# Side-chain swaps in a minibinder against an HNH endonuclease

The target was an HNH endonuclease from Hyphomicrobiales, possibly a single domain of it.

Target sequence: MNTETRRIYTLILFHRQGGQCCYCRRFMTISYEPRERRRPQAATLEHLRRRADGGKDHRDNFAVACKKCNDSRGRHDWLFYASLKRDEF

Starting binder sequence: NIKIEDLSREDLLDVLALALFVASNPKDKIVFKEFIHMFRVIADNLKDKEDPFDQKVLEALEFFLKAVDGGENIHAPSFVKRLQEMVEEAKQ

Predicted complex (target, then binder):
């Protein structure tokens, strides 16, 4: 998936999610600036089913997660990881 | 790999909802330029499409972008109301 298409889906899903991470529900930021993209609250495009597990580039397999959650999910199944983060609330 | 041409009807309706969100929320400066860039890219892609739905989406995006380019108040209630009408028209 090219960079422009990734940016488009990130913005669409960011709005659909009310600006909130799909896992921790904290508010995220969006910027094209590299420094801002490295921040823990920065929005990233998330593959719900990982590519390593056969996940496809399809809108049904996308969500937006903050960089912190995206980095810490590791190899976890997305439903399992989402339930872990919801139990923290 | 997914390209801009592959945006579905649902994706394009979400883009219109986002334009309405931008018009309705005057102070979100961090996201504004990224949203405007996306609208320009999508509108440009739709210019060669003949499908009536694509043309309605393009019409709404161009209405929004012309106002931005002209320095008009996109947050004015009359502008927001007209944009909302265009968005609802596209859904039909």

All structures and all effects of swaps described here were computed, not measured.

## 1. Val31→Gly

The swap Val31→Gly, in a binder loop, was predicted to strengthen binding. Valine had rested against target Ile30, which glycine hardly reached. Nearby, binder Glu34 gained packing against target Ser31, and binder Phe35 against target Phe14. A smaller, more flexible residue may have let helix 2 settle more closely. This variant became the incumbent, the design to beat.

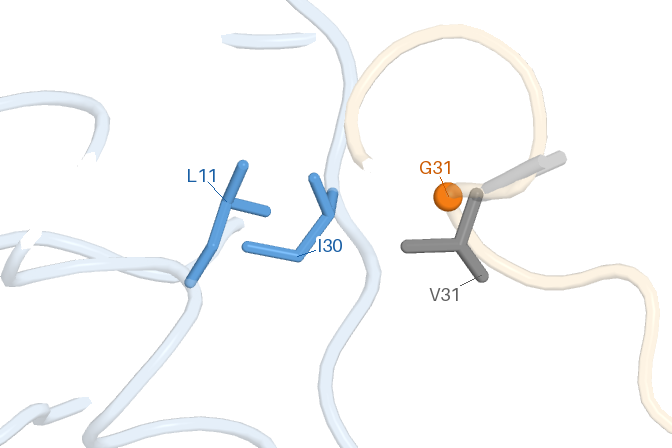
Val31→Gly near target Leu11 and Ile30, with the old side chain gray, the new residue orange and target residues blue. In every panel, a dashed line is a polar contact in that particular model; the text follows the consensus of the predictions, so the two can differ.

## 2. Ala17→Gly

In binder helix 1, Ala17→Gly left predicted binding about the same. Both residues only grazed target His15, so the methyl group apparently contributed little. The incumbent kept alanine.

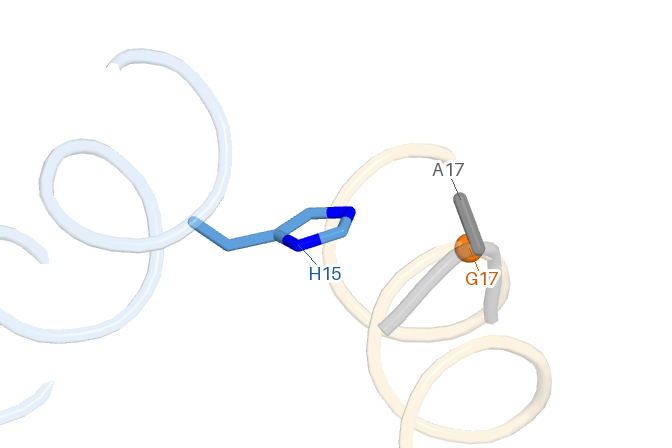
Ala17→Gly beside target His15.

## 3. Leu18→Ile

Leu18→Ile, also in helix 1, was expected to enhance affinity greatly. Both isomers lay against target His15. Binder Val41 gained contact with target Ile8, while binder Ile2 and Glu34 lost packing against target Thr5 and Ile30, respectively, and binder Asp11 lost its hydrogen bond to target Tyr9.

These contacts did not explain so large a gain, though isoleucine branches closer to the backbone and may have seated the helix differently. The swap was carried forward.

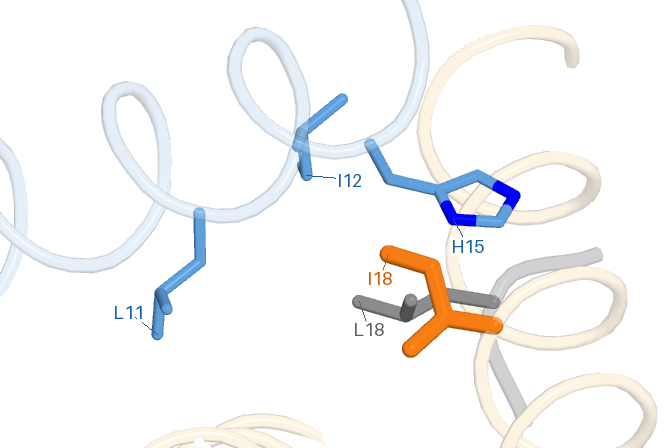
Leu18→Ile with target Leu11, Ile12 and His15.

## 4. Glu5→Asp

Predicted binding was essentially unchanged by the loop swap Glu5→Asp. Neither residue held a lasting contact with the target, so shortening the side chain while keeping its charge probably had little to disturb. Glutamate stayed.

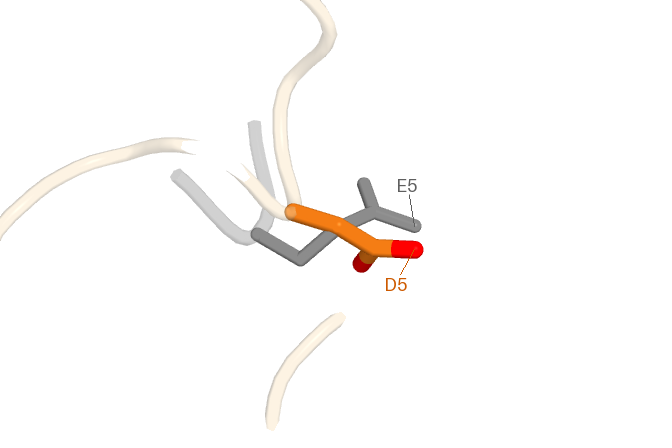
Glu5→Asp, with no target residue close enough to draw.

## 5. Asp6→Met

Asp6→Met, in the same loop, made little difference to expected affinity. Methionine kept the backbone hydrogen bond to target Arg59, added another to target Tyr9 and leaned on target Thr5. Neighbouring contacts shifted too: binder Ile2 traded target Tyr9 and His58 for Glu4 and Ile8, and binder Ile4 left target Ile8. Gains and losses may have cancelled, and the swap was dropped.

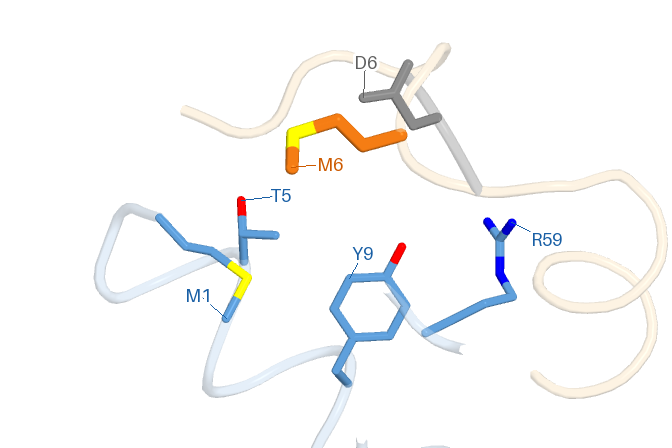
Asp6→Met among target Met1, Thr5, Tyr9 and Arg59.

## 6. Ser8→Ala

With Ser8→Ala, in the loop before helix 1, the complex was predicted to be about as stable as before. Serine and alanine each merely brushed target Arg59, suggesting that the interface did not need the hydroxyl. The incumbent stood.

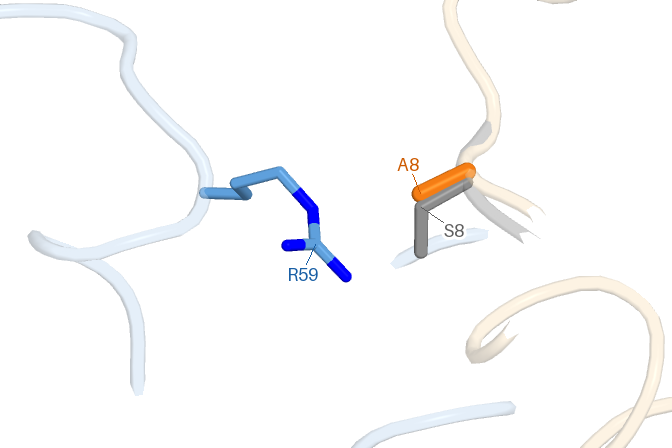
Ser8→Ala near target Arg59.

## 7. Ile18→Met

Ile18→Met, in helix 1, was predicted to weaken binding. Methionine touched more of the target, reaching Leu11 and Ile12 as well as His15. However, binder Ile30 came away from target Phe14, and binder Val41 from target Ile8. Since leucine had also ranked below isoleucine, a compact, β-branched shape seemed to matter more than reach. Isoleucine was retained.

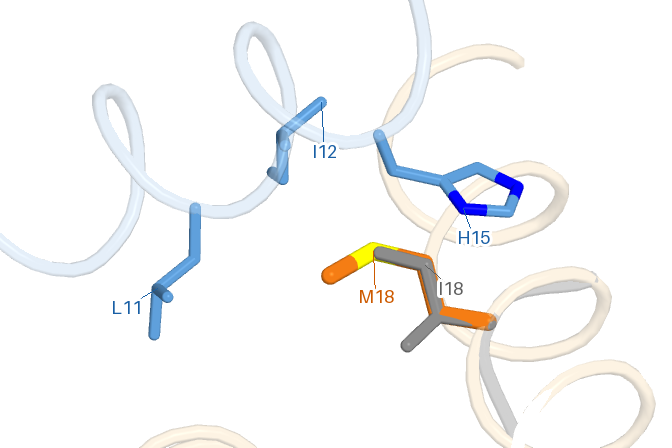
Ile18→Met with target Leu11, Ile12 and His15.

## 8. Arg82→Lys

In helix 4, Arg82→Lys had no appreciable effect on predicted binding. The swap preserved the positive charge at a position where neither residue steadily engaged the target. It was not kept.

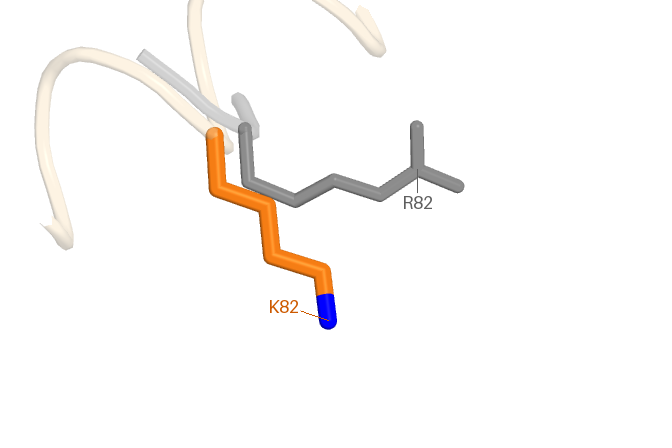
Arg82→Lys, with no target residue within drawing range.

## 9. Val15→Tyr

Val15→Tyr, in helix 1, was predicted to destabilize the complex severely. Valine had sat against target Ile12, and tyrosine also reached target Ile8. Meanwhile, binder Ile2 lost target Tyr9 and His58, and binder Glu34 lost target Leu11. The bulky ring and its polar hydroxyl probably suited this aliphatic patch poorly, displacing other parts of the binder. Valine remained.

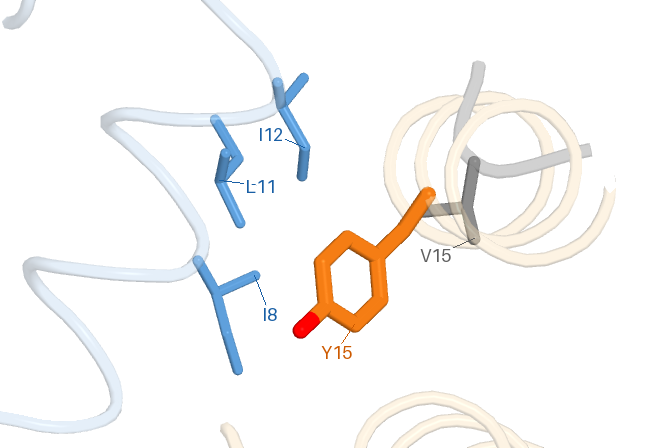
Val15→Tyr against target Ile8, Leu11 and Ile12.

## 10. Ile2→Leu

Expected affinity held about level with Ile2→Leu, in the binder's N-terminal loop. Leucine kept contact with target Met1, Tyr9, Asp57 and His58, and exchanged target Arg59 for Phe62. A flexible terminus could presumably accommodate either isomer. The incumbent was unchanged.

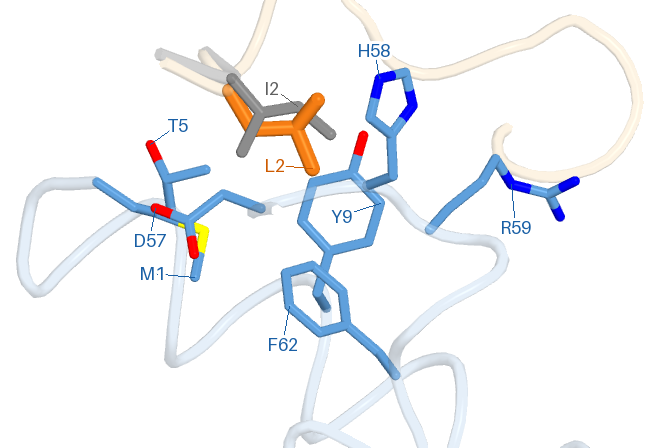
Ile2→Leu among target Met1, Thr5, Tyr9, Asp57, His58, Arg59 and Phe62.

## 11. Glu34→Gly

In helix 2, Glu34→Gly was expected to reduce affinity sharply. Glutamate had lain against target Leu11, Ser31 and Tyr32 and hydrogen-bonded to the backbone of that tyrosine. Glycine lost the bond and kept only glancing contact, and it may also have loosened the helix. Binder Asp11 regained its hydrogen bond to target Tyr9, evidently without compensating. The variant was set aside.

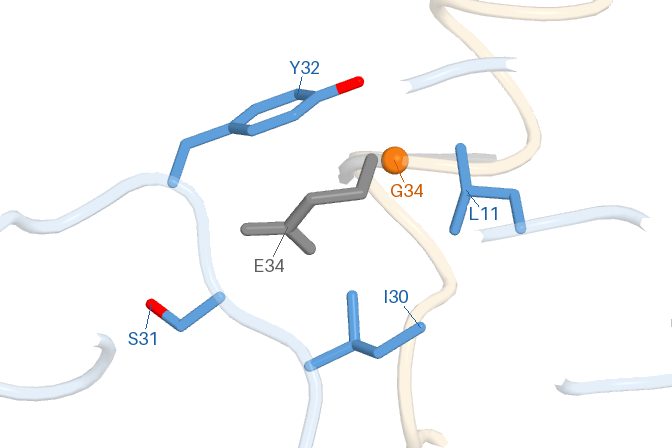
Glu34→Gly near target Leu11, Ile30, Ser31 and Tyr32.

## 12. Glu34→Arg

With Glu34→Arg, predicted binding was far weaker than the incumbent's. Arginine still met target Leu11 and Tyr32, but lacked the contact with target Ser31 and the backbone hydrogen bond. Binder Leu7 and Ile42 also lost target Ile8, and binder Ile30 lost target Phe14.

Length alone was apparently insufficient. A carboxylate can accept a hydrogen bond from a backbone NH, which arginine's side chain cannot. Glutamate stayed.

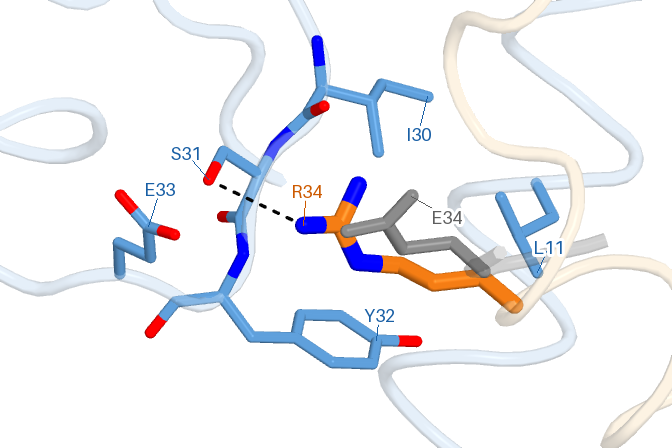
Glu34→Arg with target Leu11, Ile30, Ser31, Tyr32 and Glu33.

## 13. Phe35→Tyr

Phe35→Tyr, in helix 2, was predicted to leave binding much as it was. Tyrosine stayed against target Leu11 and formed a hydrogen bond to its backbone, but gave up packing with target Phe14. The polar gain may simply have offset the hydrophobic loss, and phenylalanine was kept.

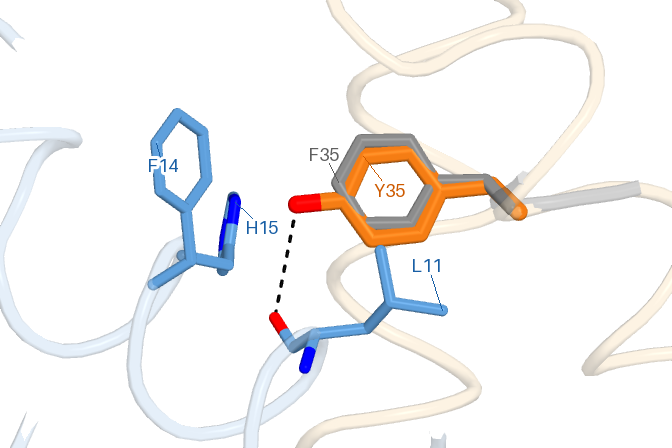
Phe35→Tyr beside target Leu11, Phe14 and His15.

## 14. His37→Arg

Further along helix 2, His37→Arg scarcely altered expected affinity. Histidine had hydrogen-bonded to target Glu4. Arginine instead rested on target Tyr32, with its positive charge near that of target Arg7. The new packing perhaps balanced the lost bond and any repulsion. The swap was not adopted.

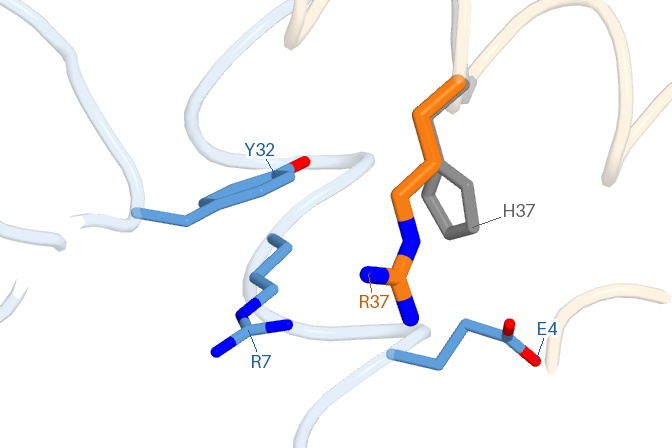
His37→Arg with target Glu4, Arg7 and Tyr32.

## 15. Glu34→Pro

Glu34→Pro, in helix 2, was predicted to destabilize the complex. Proline nestled against target Leu11, Ile30 and Tyr32, which may explain why it cost less than glycine or arginine. Like both, however, it lacked the hydrogen bond to the target's Tyr32 backbone and the packing against target Ser31, pointing to these as glutamate's likely advantage. The incumbent held.

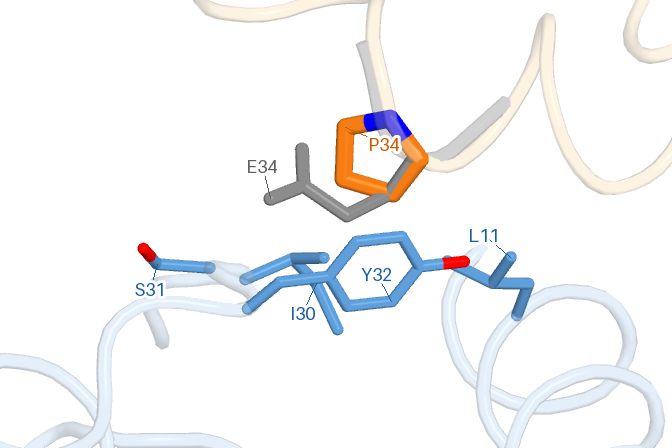
Glu34→Pro near target Leu11, Ile30, Ser31 and Tyr32.

## 16. Ile30→Leu

In the binder loop before helix 2, Ile30→Leu gave about the same predicted binding. Leucine kept contact with target Phe14 and added target Thr29, while binder His37 reached target Tyr32. The extra contacts brought no evident benefit, and isoleucine remained.

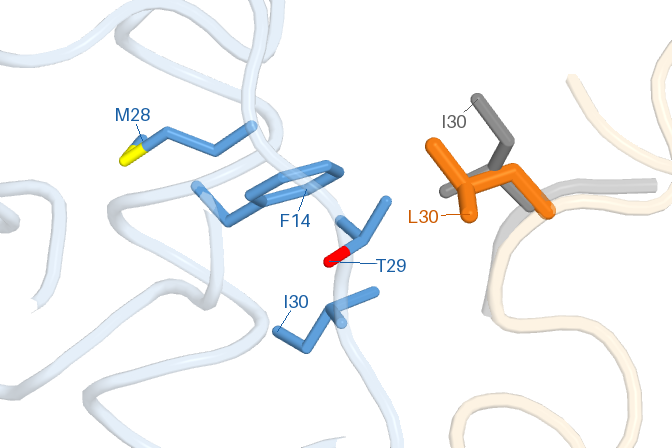
Binder Ile30→Leu with target Phe14, Met28, Thr29 and Ile30.

## 17. Ile2→Glu

Ile2→Glu, in the N-terminal loop, was predicted to stabilize the complex. Isoleucine had contacted target Met1, Tyr9, Asp57, His58 and Arg59, whereas glutamate lay against target Glu4. Binder Ile4 also met target Glu4, and the backbones of binder Lys3 and Glu5 formed hydrogen bonds to target Asn2 and Thr5, respectively. Losses included a salt bridge between binder Asp11 and target Arg16.

Two glutamates would not be expected to attract, so the benefit more plausibly came from the loop's new path along the target's N-terminus. This variant became the incumbent.

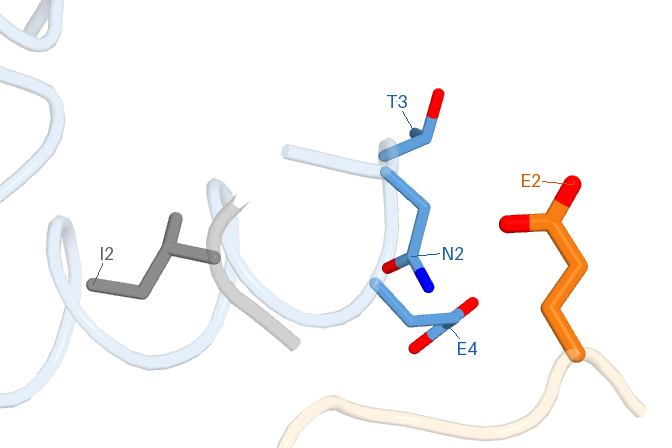
Ile2→Glu near target Asn2, Thr3 and Glu4, with the old binder laid onto the new pose.

## The overall best design

The best design combined Val31→Gly, Leu18→Ile and Ile2→Glu. Its predicted binding was far stronger than that of the starting binder, and its interface was modelled with confidence.

Final binder sequence: NEKIEDLSREDLLDVLAIALFVASNPKDKIGFKEFIHMFRVIADNLKDKEDPFDQKVLEALEFFLKAVDGGENIHAPSFVKRLQEMVEEAKQ

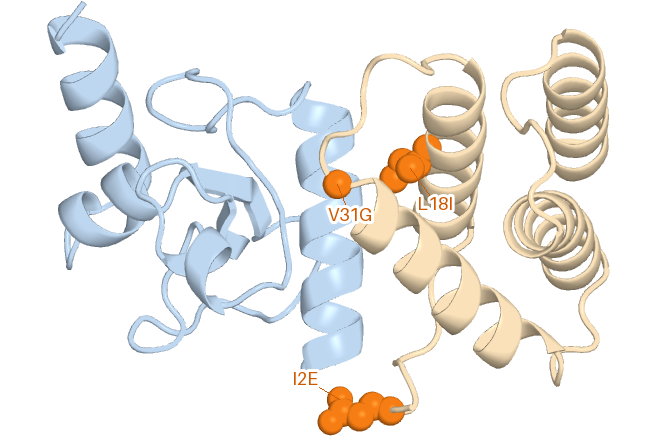
The whole final complex, with the target pale blue, the binder pale orange and side chains that differ from the start as orange spheres.

## What this target wants from a binder

The predictions favored a hydrophobic face over the target helix bearing Ile8, Leu11, Ile12 and His15. Binder Val15, Ile18 and Phe21 supplied it from helix 1, and Phe35, Met38 and Ile42 from helix 2. Compact, β-branched side chains did best at binder positions 15 and 18, while position 35 accepted either phenylalanine or tyrosine.

Among polar residues, the clearest preference was for binder Glu34, hydrogen-bonded to the target's Tyr32 backbone. Binder Glu10, Asp11 and Asp14 formed an acidic cluster facing target Arg16 and Arg59, although no swap tested them. In the binder's loops, the predictions favored glycine at 31 and glutamate at 2, with either isoleucine or leucine at 30 covering target Phe14.

They argued against a bulky tyrosine at binder position 15, leucine or methionine at 18, and glycine, arginine or proline at 34. Nor did they reward extra contacts as such: side chains that reached further while neighbouring packing was lost could leave predicted binding weaker.